Changes to a nanobody modelled against a BcepMu gp16 family protein

The target was a phage-associated protein of the BcepMu gp16 family, from Burkholderiales.

Target sequence: MVKTRAEVREEFARKGWSISGWAKQNGYSPNMAIAILADNEVNPRLKCLRGDAHNIAVQLGLKEGEISRAVGTRQLAAA

Starting nanobody sequence: QVQLQESGGGLVQPGGSLRLSCAASGFDLNFFGMSWVRQAPGEGREWVSAINFTGTLKYYADSVKGRFTIARDNVKNTLYLLMDSLKSDDTAVYYCARLRRINRYLKSDGIWGQGTQVTVSS

Predicted starting complex, target first:
């Protein structure tokens, strides 16, 4: 179900995608995303328990976790 | 520039099925986690479903669990919502949105199209 860090890195490489680019487009620190994906699989230094690290790990499929059910408040312009 | 276009809505009888589509222009929607949000007349926006960036995690509101399926097609750069066993309570305008970082939360945001109307009536 979840992916390993190596599997995620391989997917980015296979598709020619930049980890830094992904992070920037999603509003995350590129350094944090890189550090999470370079971390040790068995005994990671970044625990990804909350905040941006949690959200990066969930988005990348490295862990199961909840997302906010809140919907943004930006209103659509009247037609 | 950046736009999401929802389609596939319509009028359907209770128990019927629809497949909604979401196409992106100005960005690669496969680069993001994505979600579906709906808004019934006179009500606030309700989160419906989400899928993470890698597609390994899918989430559903309790009201649609077991009836709706979120999916994505990387080749077509398209997000789908497969809706089965539709009920009158599902009547709403449906919008797709990106999962975005907002104040350290991963939220459904970026609704800026007209959406697609789903109407379930006998």
């Amino acid at each position: 179900m979840v992916k390993t860090r190596a599997e995620v890195r391989e997917e980015f490489a296979r598709k020619g995608w930049s980890i830094s680019g992904w992070a920037k487009q999603n509003g995350y620190s590129p350094n944090m995303a890189i550090a999470i994906l370079a971390d040790n699989e068995v005994n990671p230094r970044l625990k990804c328990l909350r905040g941006d690290a949690h959200n990066i790990a969930v988005q990348l499929g490295l862990k199961e976790g909840e997302i906010s059910r809140a919907v943004g408040t930006r209103q659509l312009a009247a037609a | 520039q950046v736009q999401l276009q929802e389609s596939g809505g319509g009028l359907v009888q209770p128990g019927g099925s629809l497949r909604l589509s979401c196409a992106a222009s100005g960005f690669d929607l496969n680069f993001f986690g994505m979600s579906w949000v709906r808004q019934a007349p006179g009500e606030g926006r309700e989160w419906v479903s989400a899928i993470n960036f890698t597609g390994t995690l899918k989430y559903y509101a309790d009201s649609v669990k077991g009836r709706f399926t979120i999916a994505r097609d990387n080749v077509k750069n398209t997000l789908y919502l497969l809706m089965d066993s539709l009920k009158s309570d599902d009547t709403a305008v449906y919008y797709c949105a990106r999962l975005r970082r907002i104040n350290r939360y991963l939220k459904s945001d970026g609704i800026w199209g007209q959406g697609t109307q789903v109407t379930v009536s006998s």

Every structure and every shift in binding described here was predicted by computation, and none was checked by experiment.

The first variant changed leucine 106 to asparagine in the nanobody's CDR3 (numbering runs sequentially along each chain). The leucine had rested against the target's Asn55, Gln59 and Ile67. Computed binding went down sharply. The variant could not be placed on the target with confidence, so its contacts are unknown, but a polar amide was probably a poor substitute for leucine's nonpolar surface.

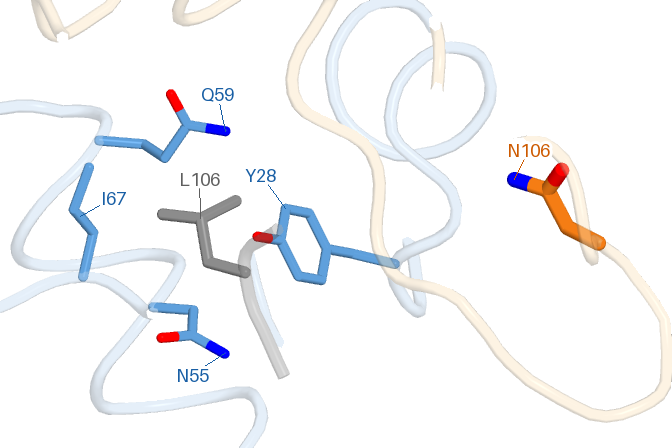
Leucine 106 to asparagine, laid onto the parent's pose, with the old side chain gray, the new one orange, and target Tyr28, Asn55, Gln59 and Ile67 blue. Dashes in these pictures mark polar contacts in a single prediction; the text counts only contacts that most of the models share.

Again from the starting sequence, the next change was tyrosine 59 to glutamine in CDR2. The tyrosine had hydrogen-bonded to the backbone of target Gly65 and leaned on Ile67. This was predicted to strengthen binding greatly, and the variant became the parent sequence. The glutamine kept the Gly65 bond, added one to the backbone of Ile67, and lay against Glu66 and Ile67. The nanobody's Ala50, Asn52 and Leu57 also came into contact with target Ile67, suggesting that the slimmer side chain let CDR2 close around it.

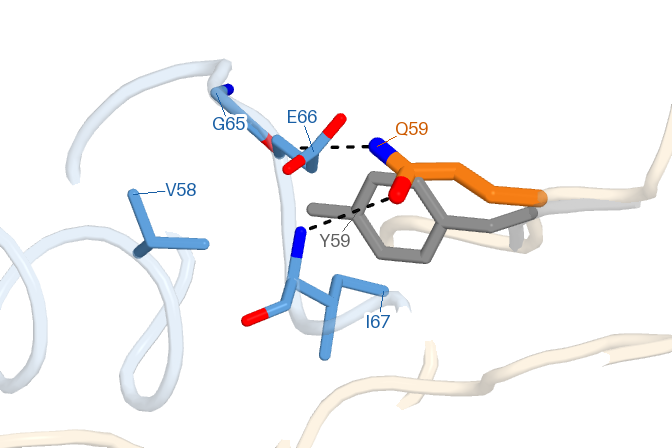
Tyrosine 59 to glutamine, with target Val58, Gly65, Glu66 and Ile67.

In that parent, CDR2's Asn52 hydrogen-bonded to the backbone of target Val58 and touched target Gln59 and Ile67. Changing asparagine 52 to phenylalanine was predicted to weaken binding severely. The ring touched all three residues but could not make the hydrogen bond, and the neighbouring Phe53 and Thr54 of the nanobody each lost a backbone bond to target Gln59. Extra nonpolar contact apparently could not pay for disturbing this network.

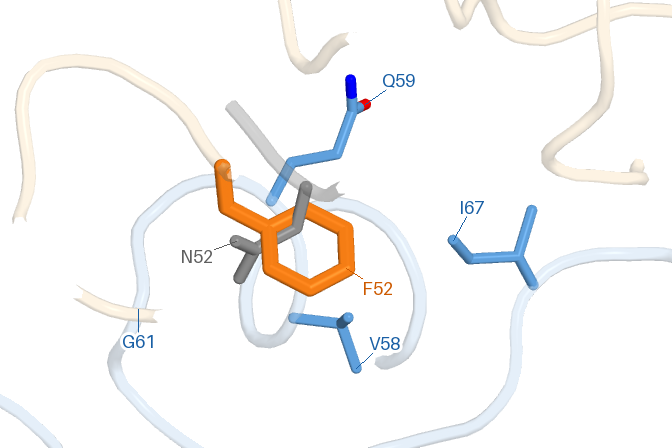
Asparagine 52 to phenylalanine, with target Val58, Gln59, Gly61 and Ile67.

In CDR1, phenylalanine 31 was changed to tyrosine. Its ring had lain against target Trp17 and Gln25, while its backbone bonded to Trp22 and Asn26. Computed binding stayed about level, and the parent was retained. The tyrosine preserved those interactions and also touched Trp22, but its hydroxyl found no hydrogen-bond partner on the target, so the two rings seem to have done the same job.

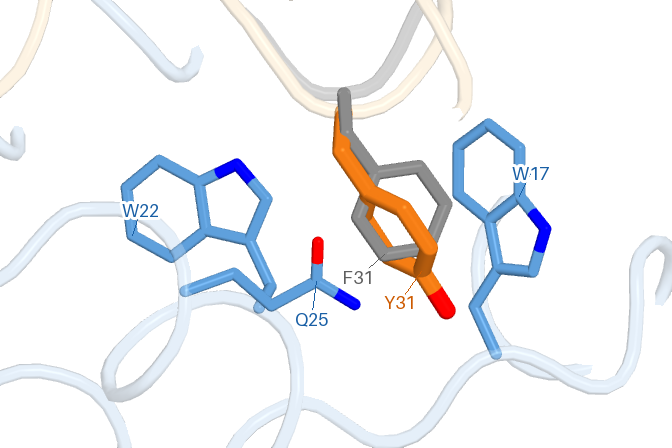
Phenylalanine 31 to tyrosine, beside target Trp17, Trp22 and Gln25.

Next came alanine 50 to valine, at a CDR2 position that touched target Ile67. The change was predicted to boost binding, and it joined glutamine 59 in the parent sequence. Valine met the same isoleucine, probably filling the space beside it more fully. Elsewhere, the nanobody's Lys107 gained contact with target Ala70, and its Ser108 formed a backbone bond with Ala70 and touched Val71. The nanobody's Asn52 left Ile67 and its Phe53 lost one bond to target Gln59, so the gain may reflect a wider resettling of the interface.

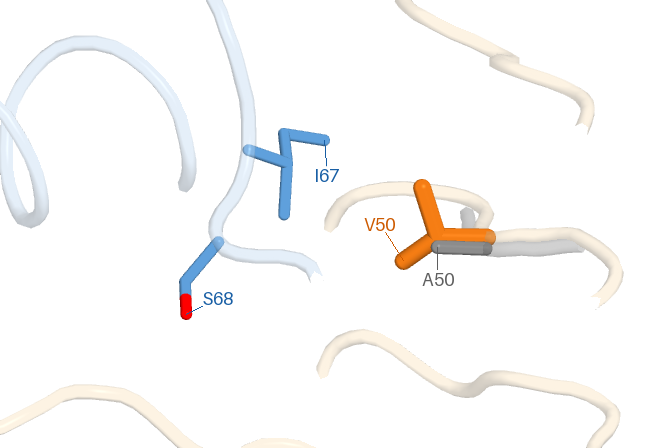
Alanine 50 to valine, with target Ile67 and Ser68.

The nanobody's Leu106 now sat against target Asn55 and Ser68, with a backbone hydrogen bond to the serine. With leucine 106 changed to phenylalanine, computed binding went down. The new residue kept those contacts and reached target Tyr28 and Gln59 as well, but the bonds from nanobody Arg45 to target Gly72 and from nanobody Ser108 to target Ala70 disappeared. Accommodating the ring may have loosened the hold on that target loop.

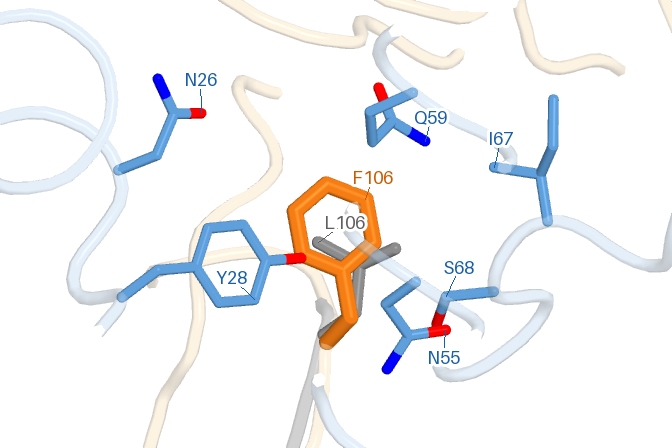
Leucine 106 to phenylalanine, among target Tyr28, Asn55, Gln59, Ile67 and Ser68.

Leucine 99 to tryptophan altered a CDR3 residue that only grazed target Asn26, Gln59 and Ile67. It was predicted to diminish binding substantially. The indole lay against target Ser68 and Arg69, while nanobody Ser108 lost its backbone bonds with Ala70 and Gly72 and its contact with Val71. The added bulk probably pushed the target loop away from its pairing with CDR3.

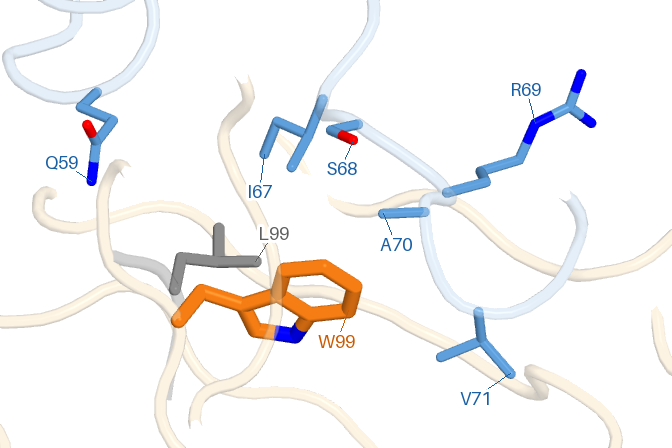
Leucine 99 to tryptophan, with target Gln59 and the stretch from Ile67 to Val71.

Phe53 of CDR2 occupied a largely hydrophobic pocket formed by target Phe12, Trp17, Trp22, Gln59 and Leu60, and paired backbone to backbone with that glutamine. Changing phenylalanine 53 to tryptophan sent computed binding down steeply. No reliable model of the complex emerged, though a reasonable guess is that the larger indole did not fit the pocket's shape.

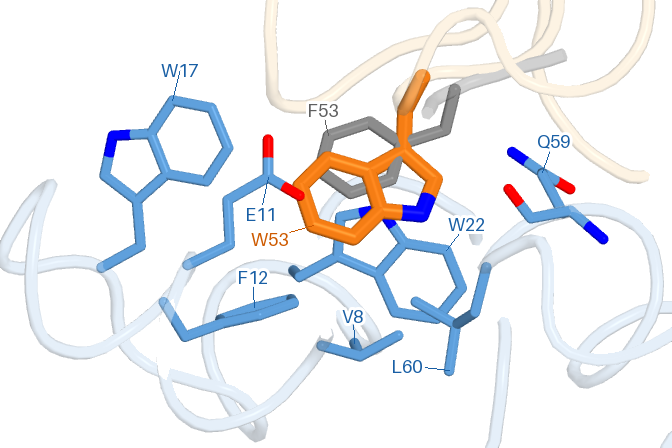
Phenylalanine 53 to tryptophan, with target Phe12, Trp17, Trp22, Gln59 and Leu60.

Another variant changed arginine 100 to leucine in CDR3, where the arginine had donated a hydrogen bond to the backbone of target Gln25. Binding was predicted to weaken greatly. Leucine only brushed Gln25 and Asn26. Being shorter and lacking a side-chain donor, it seems to have given up a polar interaction without gaining useful packing.

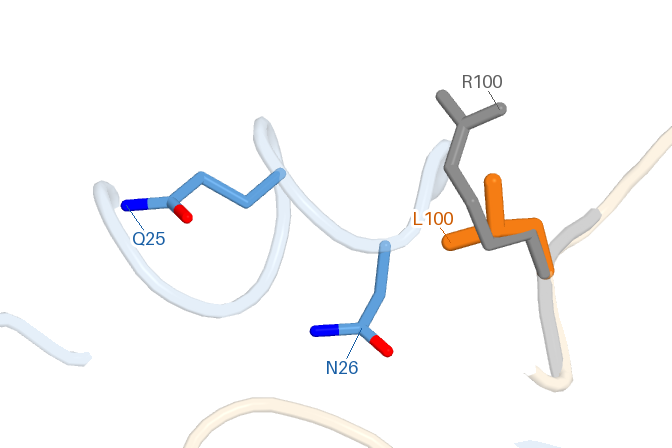
Arginine 100 to leucine, near target Gln25 and Asn26.

The adjacent nanobody residue, Arg101, formed a salt bridge with target Asp52, lay along Gly27 and Tyr28, and shared a backbone bond with Asn26. The change of arginine 101 to glycine was predicted to diminish binding drastically, and the bound arrangement became uncertain. Glycine offers neither the charge nor the packing surface, and its flexibility may also have unsettled CDR3.

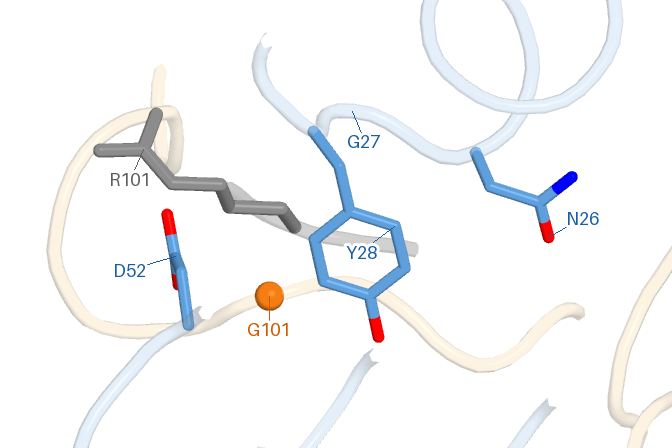
Arginine 101 to glycine, with target Asn26, Gly27, Tyr28 and Asp52.

Back in CDR2, asparagine 52 was changed to threonine. In the current parent the asparagine bonded to the backbone of target Val58 and touched target Gln59. Computed binding went down by a wide margin. Threonine contacted target Gln59 and Ile67 but missed the Val58 bond, and nanobody Phe53 lost its backbone pairing with the target. A small polar residue was evidently not enough, perhaps because the hydroxyl lacks the amide's reach.

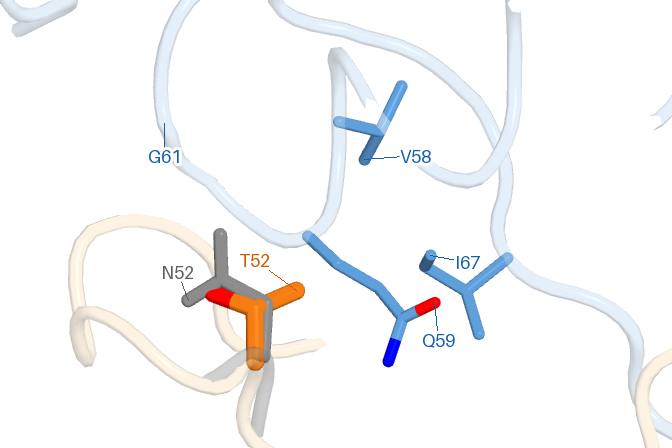
Asparagine 52 to threonine, with target Val58, Gln59, Gly61 and Ile67.

Phenylalanine 53 to methionine replaced the CDR2 ring that sat among target Phe12, Trp17, Trp22, Gln59 and Leu60. The prediction was for much weaker binding. Methionine still touched all of these but the glutamine, with which it kept its backbone bond, although nanobody Thr54 lost its own. A flexible chain probably could not reproduce the fit of a flat phenyl ring among aromatic neighbours.

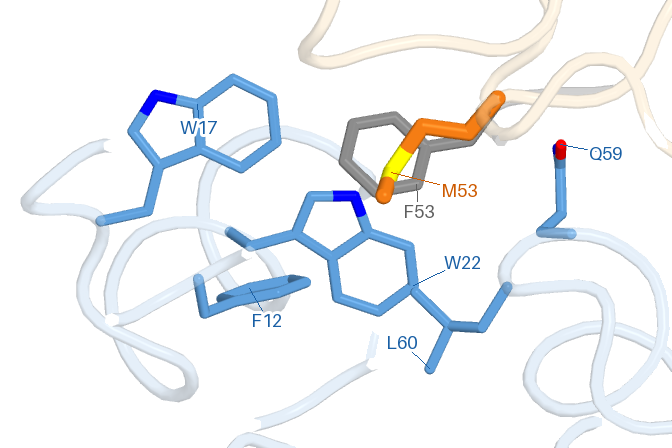
Phenylalanine 53 to methionine, among target Phe12, Trp17, Trp22, Gln59 and Leu60.

In CDR3, leucine 106 to threonine shortened the side chain lying against target Asn55 and Ser68. This was predicted to weaken binding. Threonine hydrogen-bonded to target Tyr28 and still touched Asn55, but it let go of Ser68, and the bonds from nanobody Arg45 and Ser108 to target Gly72 and Ala70, respectively, were lost. Taken with asparagine and phenylalanine, this suggests that the site favored both leucine's shape and its nonpolar character.

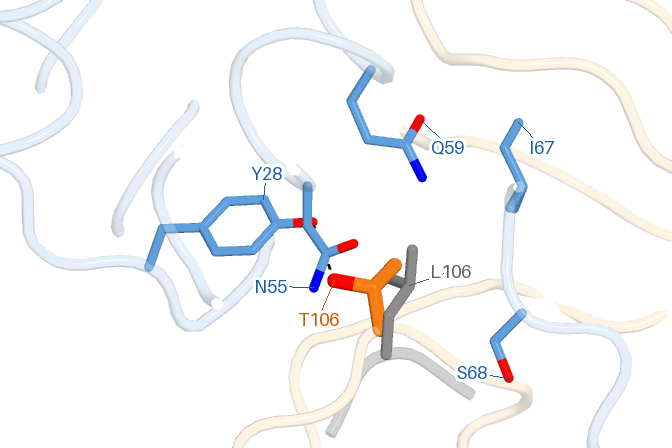
Leucine 106 to threonine, with target Tyr28, Asn55, Gln59, Ile67 and Ser68.

Asparagine 52 to proline was then tried at the CDR2 position that bonded to target Val58 and touched target Gln59. Computed binding dropped heavily. Proline retained only the glutamine contact. Nanobody Leu57 now reached target Met1, Val2 and Gly61, while framework Val37 and Arg45 left target Val71 and CDR1's Phe31 lost its packing with Trp22. Proline cannot donate a hydrogen bond, and these scattered effects suggest that it also shifted how the partners sat together.

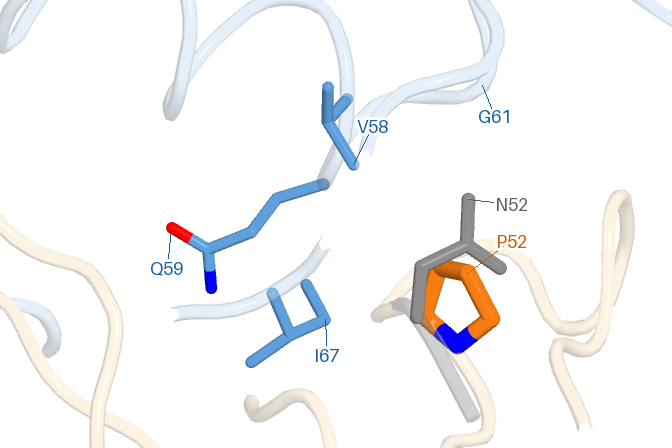
Asparagine 52 to proline, with target Val58, Gln59, Gly61 and Ile67.

Leu57 of CDR2 was one of the side chains gathered around target Ile67. Changing leucine 57 to asparagine was predicted to diminish binding strongly. The asparagine still touched Ile67 and added a bond to the backbone of Gly65, but nanobody Thr54 lost its backbone pairing with target Gln59 and its packing against Leu60. The new bond may have come at the price of a poorer seat for the loop.

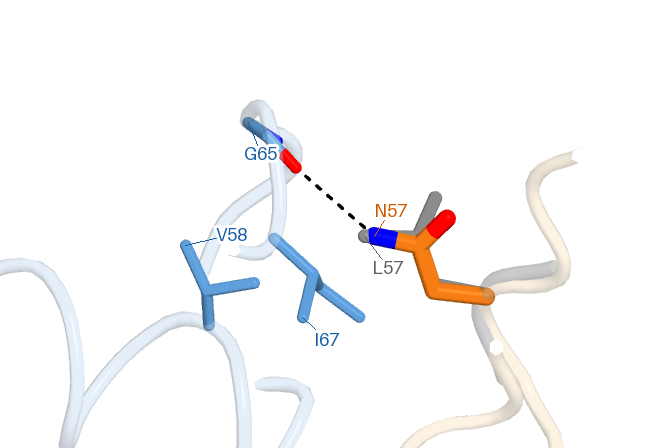
Leucine 57 to asparagine, beside target Val58, Gly65 and Ile67.

In CDR1, phenylalanine 32 to glutamine replaced a ring resting on target Gln25 and Asn26. Computed binding went far down. The glutamine hydrogen-bonded to both residues, yet nanobody Phe31 lost its backbone bond to target Trp22, and contacts with target Val71 and Gly72 thinned. Even against polar residues, the ring's broad surface seems to have been worth more than new hydrogen bonds, which must compete with water.

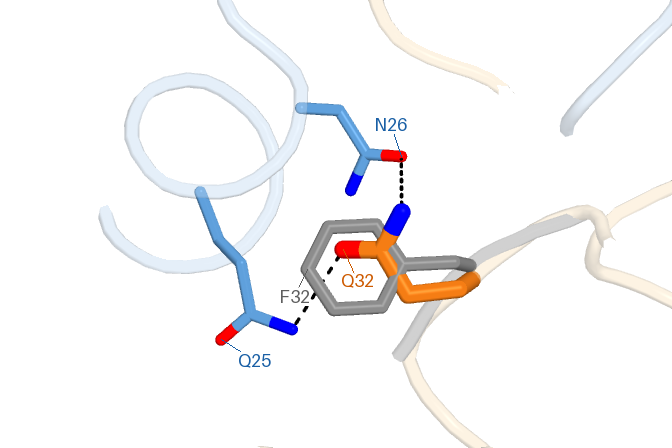
Phenylalanine 32 to glutamine, with target Gln25 and Asn26.

Asparagine 52 to arginine put a long, charged side chain in place of the CDR2 amide that engaged target Val58 and Gln59. It was predicted to weaken binding severely. The modelling gave no trustworthy placement, but arginine was presumably too long to reproduce the close bond to the target backbone.

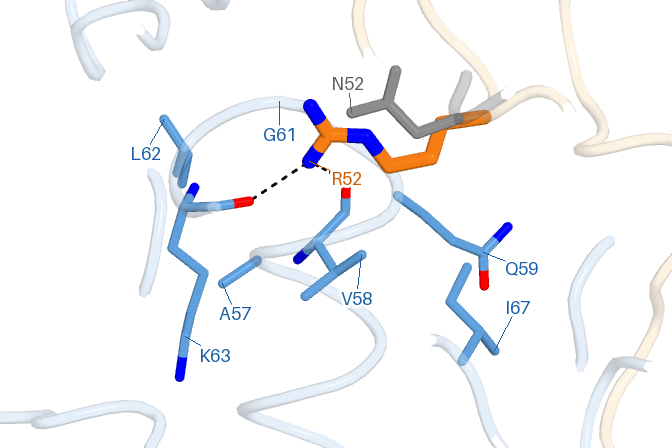
Asparagine 52 to arginine, with target residues including Val58, Gln59, Lys63 and Ile67.

The nanobody's Lys107, in CDR3, touched target Ala70. When lysine 107 was changed to valine, computed binding fell sharply. Valine kept that contact, while nanobody Arg45 and Arg100 lost their bonds to target Gly72 and Gln25, respectively, and nanobody Thr54 left target Lys3. The local contacts do not explain so large an effect; a branched residue may have altered the conformation of CDR3.

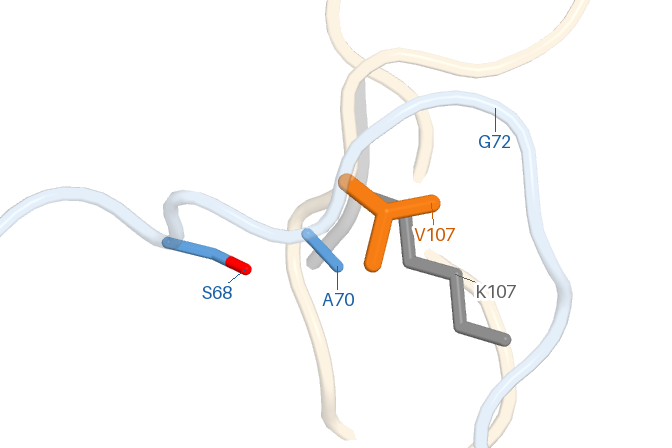
Lysine 107 to valine, near target Ser68, Ala70 and Gly72.

Asparagine 52 to tyrosine again changed the CDR2 residue that bonded to target Val58 and lay against target Gln59. This was predicted to diminish binding greatly, and no dependable bound structure was obtained. As with the other replacements here, the likely trouble was losing a compact amide that fitted against the target backbone.

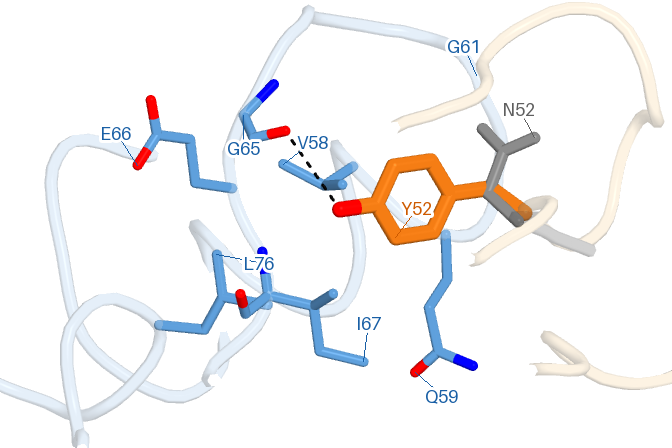
Asparagine 52 to tyrosine, with target residues including Val58, Gln59, Gly65 and Ile67.

The best design overall carried two changes, tyrosine 59 to glutamine and alanine 50 to valine. Together they were predicted to strengthen binding greatly over the start, and the interface was modelled with confidence.

Final nanobody sequence: QVQLQESGGGLVQPGGSLRLSCAASGFDLNFFGMSWVRQAPGEGREWVSVINFTGTLKQYADSVKGRFTIARDNVKNTLYLLMDSLKSDDTAVYYCARLRRINRYLKSDGIWGQGTQVTVSS

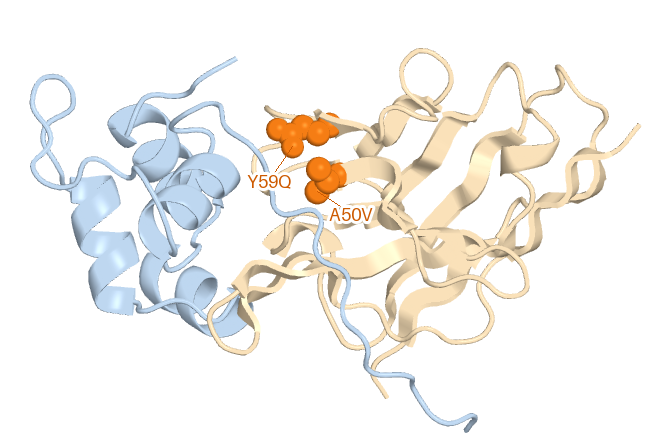
The whole final complex, with the target pale blue, the nanobody pale orange, and its changed side chains, Val50 and Gln59, as orange spheres.

For this target, the predictions favor a binder that combines closely fitted nonpolar side chains with hydrogen bonds to the target's backbone. In CDR2, that means phenylalanine at 53 for the pocket lined by target Phe12, Trp17, Trp22 and Leu60, asparagine at 52 for the backbone of target Val58, and undisturbed backbone pairing of positions 53 and 54 with target Gln59. Around target Ile67 they favor valine at 50 and leucine at 57, with glutamine at 59 bonding to the backbone of target Gly65 and Ile67.

In CDR1 they favor aromatic rings: phenylalanine or tyrosine at 31, and phenylalanine at 32. In CDR3 they favor arginine at 100 for the backbone of target Gln25, arginine at 101 for target Asp52, leucine at 106 and lysine at 107. The target loop from Ala70 to Gly72 is best left held by the nanobody's Ser108 and its framework residues Val37, Arg45 and Trp112.

The predictions argue against larger aromatics at binder positions 53, 99 and 106, against polar replacements at 32, 57 and 106, and against every substitute tried for Asn52. A new local contact was seldom a gain when established bonds to the target backbone were lost elsewhere.